# Designing a minibinder against sigma-24

The starting design is a 65-residue minibinder that lays two helices against a helical face of RNA polymerase subunit sigma-24 from an unclassified Elusimicrobiota bacterium. Every structure and outcome here is computed, and none comes from a binding measurement.

Target sequence: MDETEKDLLARCLAGDNSAFGSVVDAYQDRIYSFALRLLKDPVAAEEAAQEAFVKAFRAINSYKPGQPFSPWLFRIAHNACMDALRGCGRTVSMDHEDFPDLPDGAPGVDDAVGDSIDSAKIEALLGSLPPIYSEALLLQYREDMGPADIARITGVPEGTVKARLFRGREMIKIKLRAPDATV

Starting design: DELEEEFFGVLQLLLKMFRKEVERLKKNGGSDEELEEALERFIKMVEKEIEIFRKEMEEERRRRR

The predicted pose of the binder on its target:
């Protein structure tokens, strides 16, 4: 945790409400992008992101200094997204295991998500996955979280997180190898 | 009062987020419909917080007698 973030959080815990506005500035785009991947609806994502910040503000005294702040905040964001999904009568769908088996002639590691693929293409690929996979990959890839943190955020066992990460990476490999069917 | 200070802190936060949303929409060429939706969301969230505050004040009075 960098010193600027430690200082902001210390001020929040001391009751400086304006310091929390700086926390919003630091996390707003990241929380919105996370909510968008889960909800696939820009309007619902903005609402869930704002709800998450209100809940975090009210709950800031439950944050323990010295612990990573980002996983704490993303857990609140996850819960706000789940509330939004329940409000529309939808549940987060179960794991979709109907991808075909990988062909034996799969291209080599050069087709992996690497330095030849820009951030916009990676984001589009993540957006094309079912939410449970894109959530896990986003938390690992964009937020540099391990399976234990992702498990605490999502409320599923760590083994399930590892399976989601593996399956999600396999789905991306398939999409990278597929002929471009954008037409 | 701690409840009142928290309530006004939440309202200040809601206003900040609303201003940022409107500024982003203006910068990116947002439509009147998008601006109306941002305003409607802001009002909805303020109304929700007012109701939470009223319930908290009622609970506090009941506790104190």
């Amino acid at each position: 945790m960098d010193e600027t973030e430690k200082d902001l959080l210390a001020r929040c815990l001391a009751g400086d409400n304006s310091a929390f506005g700086s926390v919003v500035d630091a996390y707003q785009d990241r929380i919105y992008s996370f909510a968008l991947r889960l909800l696939k609806d820009p309007v619902a994502a903005e609402e869930a992101a704002q709800e998450a910040f209100v809940k975090a503000f009210r709950a800031i005294n439950s944050y323990k200094p010295g612990q990573p702040f980002s996983p704490w905040l993303f857990r609140i964001a996850h819960n706000a997204c789940m509330d939004a999904l329940r409000g529309c009568g939808r549940t987060v769908s179960m794991d979709h295991e109907d991808f075909p088996d990988l062909p034996d002639g799969a291209p080599g590691v050069d087709d992996a998500v690497g330095d030849s693929i820009d951030s916009a293409k990676i984001e589009a690929l993540l957006g094309s996955l079912p939410p449970i996979y894109s959530e896990a990959l986003l938390l690992q890839y964009r937020e540099d979280m391990g399976p234990a943190d992702i498990a605490r955020i999502t409320g599923v066992p760590e083994g399930t997180v590892k399976a989601r990460l593996f399956r999600g990476r396999e789905m991306i490999k398939i999409k990278l190898r597929a002929p471009d069917a954008t037409v | 009062d701690e409840l009142e200070e928290e309530f006004f802190g939440v309202l200040q936060l809601l206003l900040k987020m609303f201003r940022k949303e409107v500024e982003r929409l203006k910068k990116n060429g947002g439509s009147d419909e998008e601006l109306e939706e941002a305003l409607e969301r802001f009002i909805k969230m303020v109304e929700k917080e007012i109701e939470i505050f009223r319930k908290e004040m009622e609970e506090e009075r009941r506790r104190r007698r």

Binder helix 1 sets Val10, Leu13, Leu14 and Met17 against a hydrophobic patch formed by target Phe20, Phe53, Val54 and Phe57. Helix 2 runs past target Glu47 and Glu51, and both helices reach target Arg58. Each variant is compared with the baseline, the best design so far.

## Along both helices

Problem: Binder Glu21 hydrogen-bonds to target Gln50 but lies against the like-charged Glu46. Is binding worse or better with E21R?

Solution: Worse, by prediction. Arg21 touches Glu46 without forming a salt bridge, and the Gln50 hydrogen bond disappears. Binder Leu13 also loses target Val54, amid other shifts. These losses may outweigh the relief from repulsion.

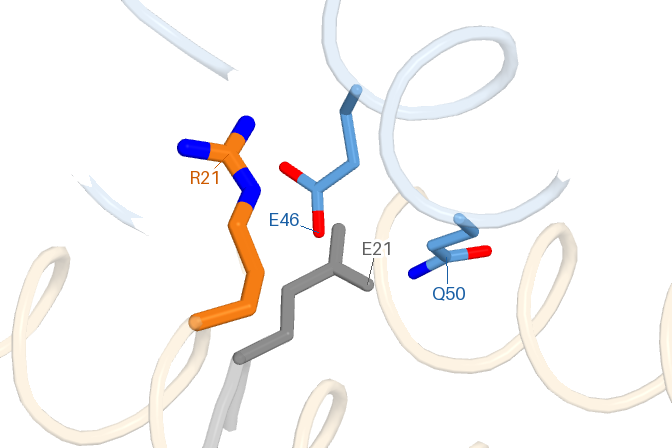
E21R beside target Glu46 and Gln50, with the old side chain gray, the new one orange and target residues blue. Throughout, dashed lines are the polar contacts of just the one model drawn; only those that persist from model to model count as bonds in the text.

Problem: Binder Leu13 nestles against target Phe20, Val54 and Phe57. What does L13Y do to complex formation?

Solution: Complex formation is predicted to be strongly disfavoured, and no reliable binding arrangement emerges. Tyrosine's rigid ring and polar hydroxyl probably fit poorly in this hydrophobic space.

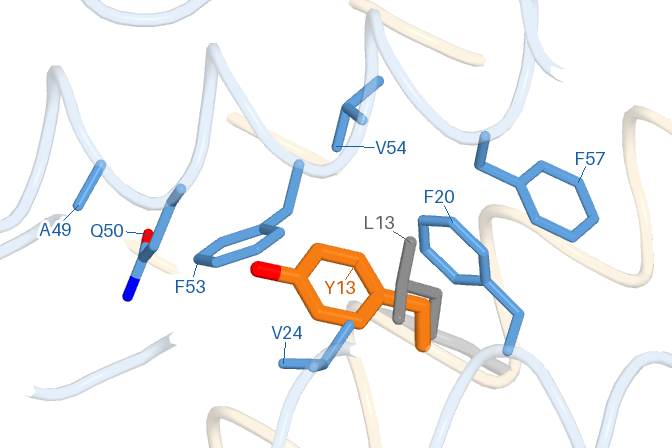
L13Y among target Phe20, Phe53, Val54 and Phe57.

Problem: Binder Glu49 forms a salt bridge with target Arg58. Would E49P help or hurt the interaction?

Solution: It is predicted to hurt. Pro49 makes no lasting target contact, and binder Glu56 also loses its bridge to Arg58. Proline lacks the backbone NH that stabilises a helix, so it may distort helix 2.

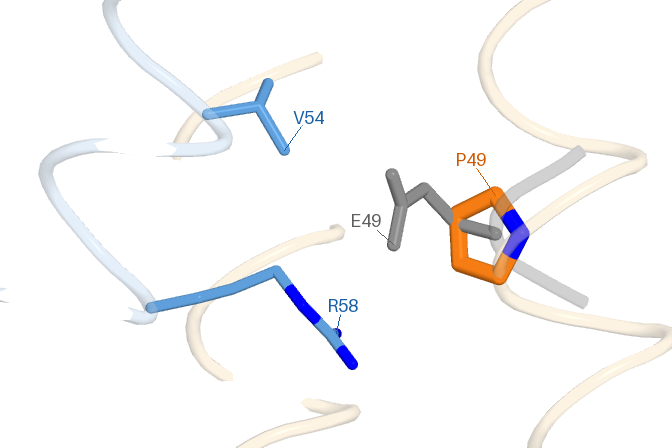
E49P near target Val54 and Arg58.

Problem: Binder Val10 rests on target Phe57 and Arg58. Is binding worse or better with V10S?

Solution: Neither; predicted binding is about the same. Ser10 keeps only Phe57, and binder Glu6 loses its Arg58 bridge, while binder Glu49 gains contact with target Val54. This edge of the patch seems to tolerate a small polar residue. The baseline keeps valine.

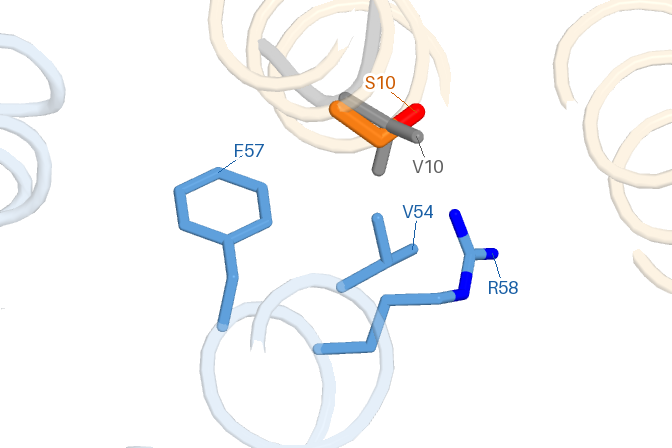
V10S with target Val54, Phe57 and Arg58.

Problem: Binder Arg41 lies across target Glu46 and Glu47. How does R41Y affect complex formation?

Solution: The prediction turns sharply against the complex, with no dependable placement of the binder. A flexible, positive side chain probably suits this acidic surface much better than a neutral ring.

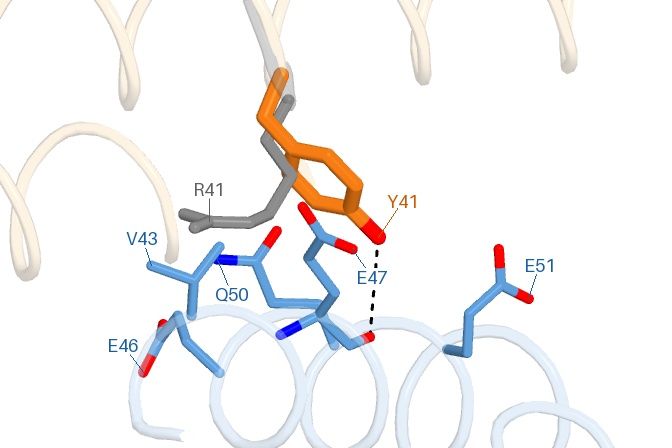
R41Y near target Val43, Glu46 and Glu47.

## The pocket at target Gln50 and Phe53

Problem: Binder Met17 sits against target Gln50 and Phe53. Would M17I help or hurt the interaction?

Solution: It is predicted to hurt badly, leaving the binder's position uncertain. Isoleucine is hydrophobic too, but it branches right beside the backbone, where this pocket may have little room.

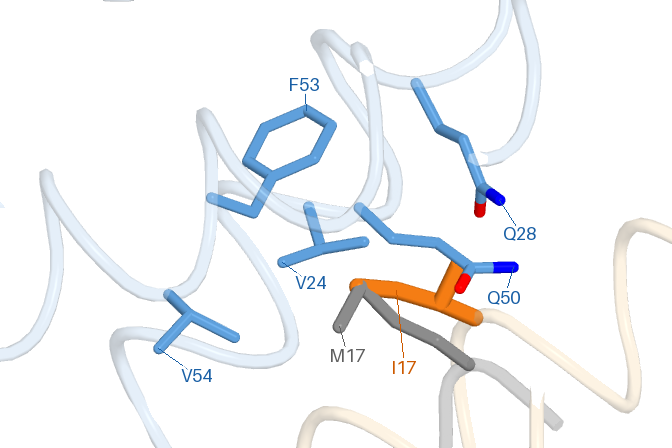
M17I with target Val24, Gln50, Phe53 and Val54.

Problem: Starting again from Met17 on target Gln50 and Phe53, is binding worse or better with M17L?

Solution: Better, by prediction. Leu17 keeps the same partners, and binder Lys20 gains contact with target Val24. Leucine branches one carbon farther out than isoleucine and is less flexible than methionine, so it may fill the pocket more neatly. M17L joins the baseline.

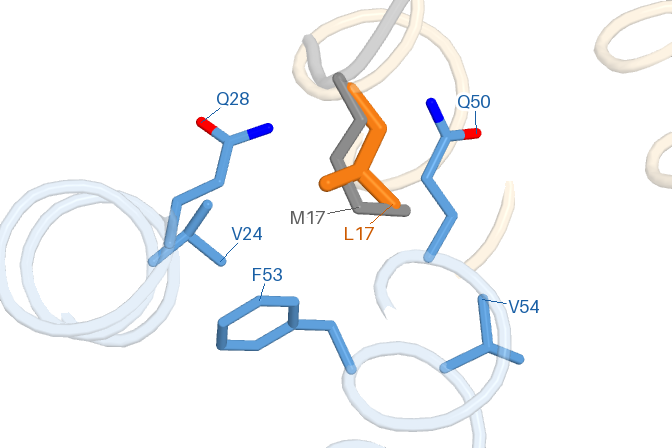
M17L with target Val24, Gln50, Phe53 and Val54.

## The polar flanks

Problem: Binder Lys44 pairs with target Glu47 in a salt bridge. What does K44E do to complex formation?

Solution: It is predicted to leave complex formation essentially unaffected. Glu44 has no persistent target contact, suggesting that the bridge is worth little, as is common where water screens the charges. Lys44 stays.

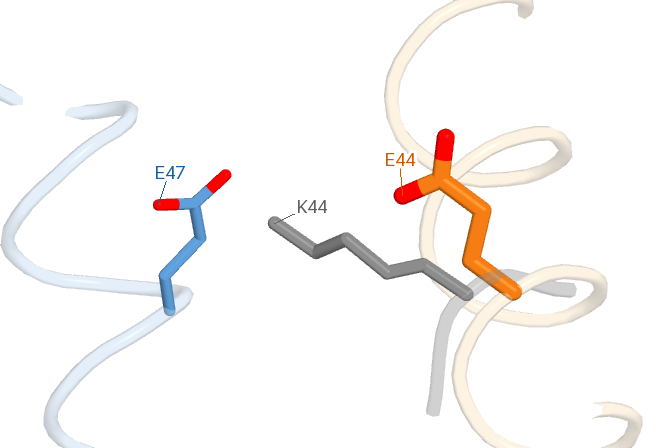
K44E opposite target Glu47.

Problem: Binder Glu49 still bridges to target Arg58. Would E49Y help or hurt the interaction?

Solution: It is predicted to help. Tyr49 gives up the bridge, but lies against target Glu51 and Val54 and hydrogen-bonds to Glu51. Binder Val10 now reaches Val54, and the binder's own Phe53 meets target Arg58. Unlike proline, tyrosine seems to repay the lost charge pair with broader packing while preserving the helix. E49Y joins M17L in the baseline.

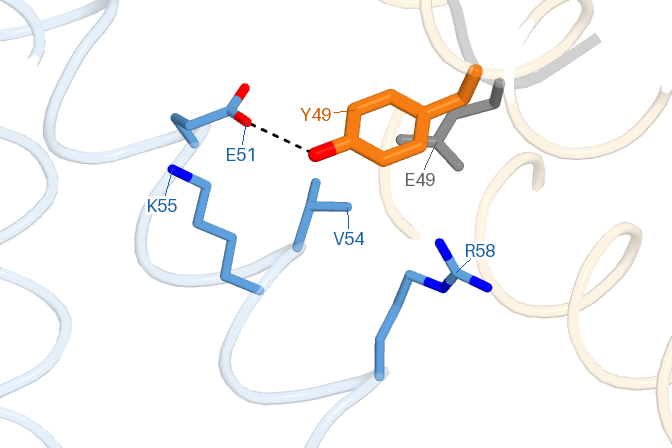
E49Y with target Glu51, Val54, Lys55 and Arg58.

Problem: Binder Lys16 touches target Gly21 and Val24 and forms a salt bridge with Asp25. Is binding worse or better with K16H?

Solution: Neither, as modelled. His16 keeps that packing and hydrogen-bonds to Asp25 and the Gly21 backbone, while binder Lys20 slips off target Val24 and Gln28. The gains and losses may cancel, and Lys16 remains.

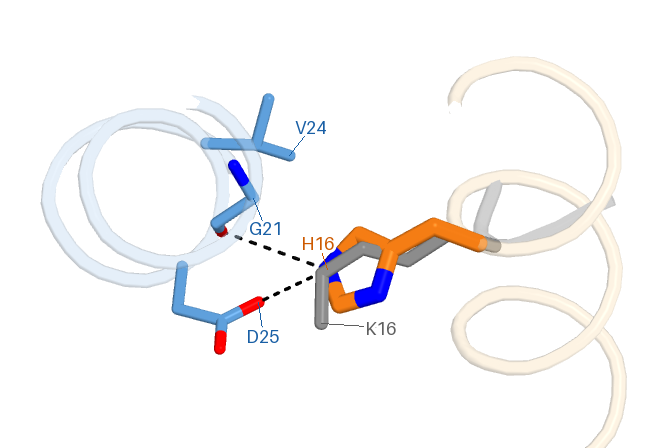
K16H beside target Gly21, Val24 and Asp25.

Problem: Binder Met45 leans on target Gln50 and Glu51. How does M45F affect complex formation?

Solution: Little change is predicted. Phe45 additionally reaches target Glu47, and binder Gln12 hydrogen-bonds to target Asn17. The ring apparently fits, but may gain little from such polar neighbours. Met45 is retained.

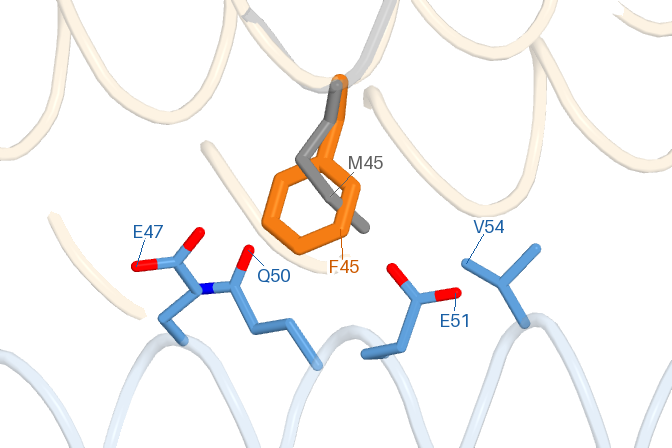
M45F with target Glu47, Gln50, Glu51 and Val54.

## The centre and ends of the interface

Problem: Binder Leu17 occupies the pocket at target Gln50 and Phe53. Would L17R help or hurt the interaction?

Solution: It is predicted to hurt severely. Arg17 keeps both partners, reaches target Gln28 and forms a salt bridge with Glu46. However, binder Leu14 loses target Val54, Lys20 loses Val24, and Glu21 loses its Gln50 hydrogen bond. Partly burying a long, charged side chain probably costs more than the bridge returns.

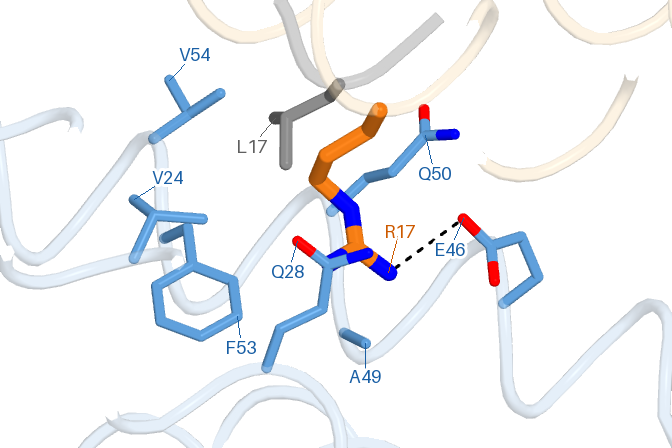
L17R among target Gln28, Glu46, Gln50 and Phe53.

Problem: Binder Glu37 only grazes target Val43. Is binding worse or better with E37I?

Solution: Neither; predicted binding hardly moves. Ile37 settles against Val43, but this peripheral contact seems to add little. The baseline keeps Glu37.

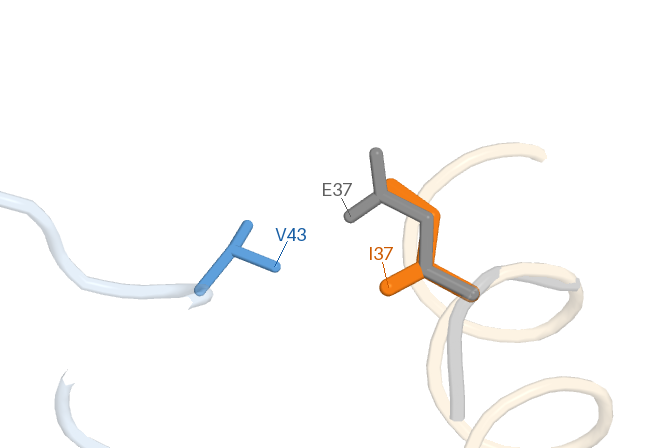
E37I beside target Val43.

Problem: With binder Glu37 again just brushing target Val43, what does E37K do to complex formation?

Solution: Complex formation is predicted to stay much the same. Lys37 finds no stable target partner. Acidic, hydrophobic and basic residues all fare alike here, suggesting a mostly exposed position, and Glu37 stays.

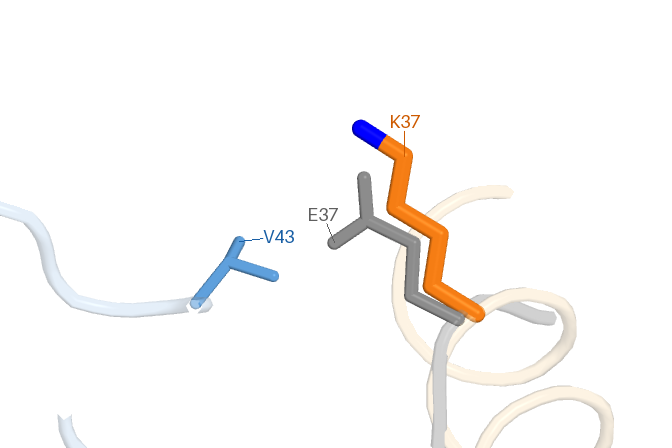
E37K beside target Val43.

Problem: Binder Glu6 forms a salt bridge with target Arg58. Would E6F help or hurt the interaction?

Solution: It is predicted to hurt greatly. Phe6 loses the bridge and scarcely reaches target Phe57. Binder Tyr49 picks up Arg58, but Val10 loses target Val54, and the distant Arg41 and Lys44 lose polar contacts. Since V10S shed the same bridge at little cost, the ring may also shift the binder, though the contacts do not fully explain the drop.

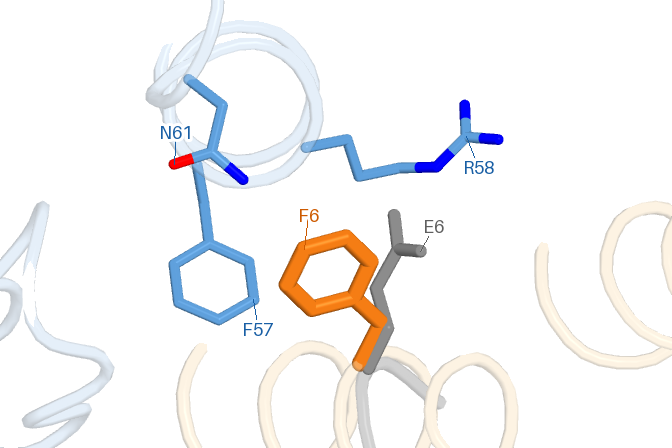
E6F near target Phe57, Arg58 and Asn61.

Problem: Binder Lys48 forms a salt bridge with target Glu51. Is binding worse or better with K48R?

Solution: Neither, by prediction. Arg48 preserves the bridge, while binder Arg41 rearranges its contacts and Lys44 parts from target Glu47. Either positive side chain seems adequate, and Lys48 is kept.

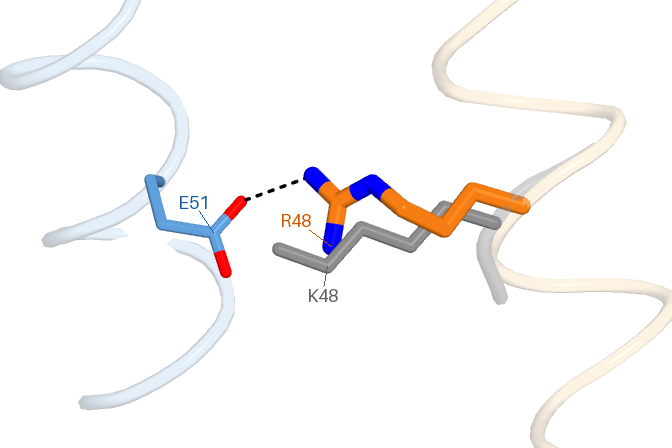
K48R opposite target Glu51.

## The whole interface

The best design carries M17L/E49Y. It is predicted to bind far better than the starting design, and its interface is modelled with confidence.

Final design: DELEEEFFGVLQLLLKLFRKEVERLKKNGGSDEELEEALERFIKMVEKYIEIFRKEMEEERRRRR

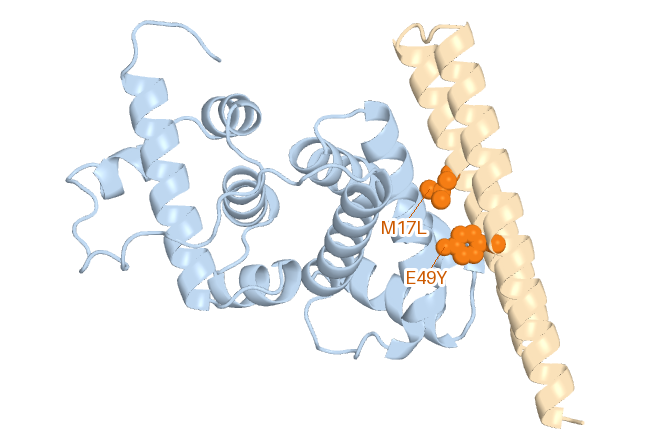
The final complex, with the target pale blue, the binder pale orange and the side chains that differ from the start as orange spheres.

The predictions favour a closely fitted hydrophobic centre, with leucine at binder position 13 against target Phe20, Val54 and Phe57, and at 17 against Gln50 and Phe53. They favour tyrosine at 49, covering target Val54 and hydrogen-bonding to Glu51. Around this centre, they support keeping binder Glu6 by target Arg58, Glu21 by Gln50, and Arg41 over Glu46 and Glu47.

Binder positions 10, 16, 37, 44, 45 and 48 tolerate the mutations tried, with no clear predicted gain. The changes to avoid, by prediction, are tyrosine at 13 or 41, phenylalanine at 6, isoleucine or arginine at 17, arginine at 21 and proline at 49.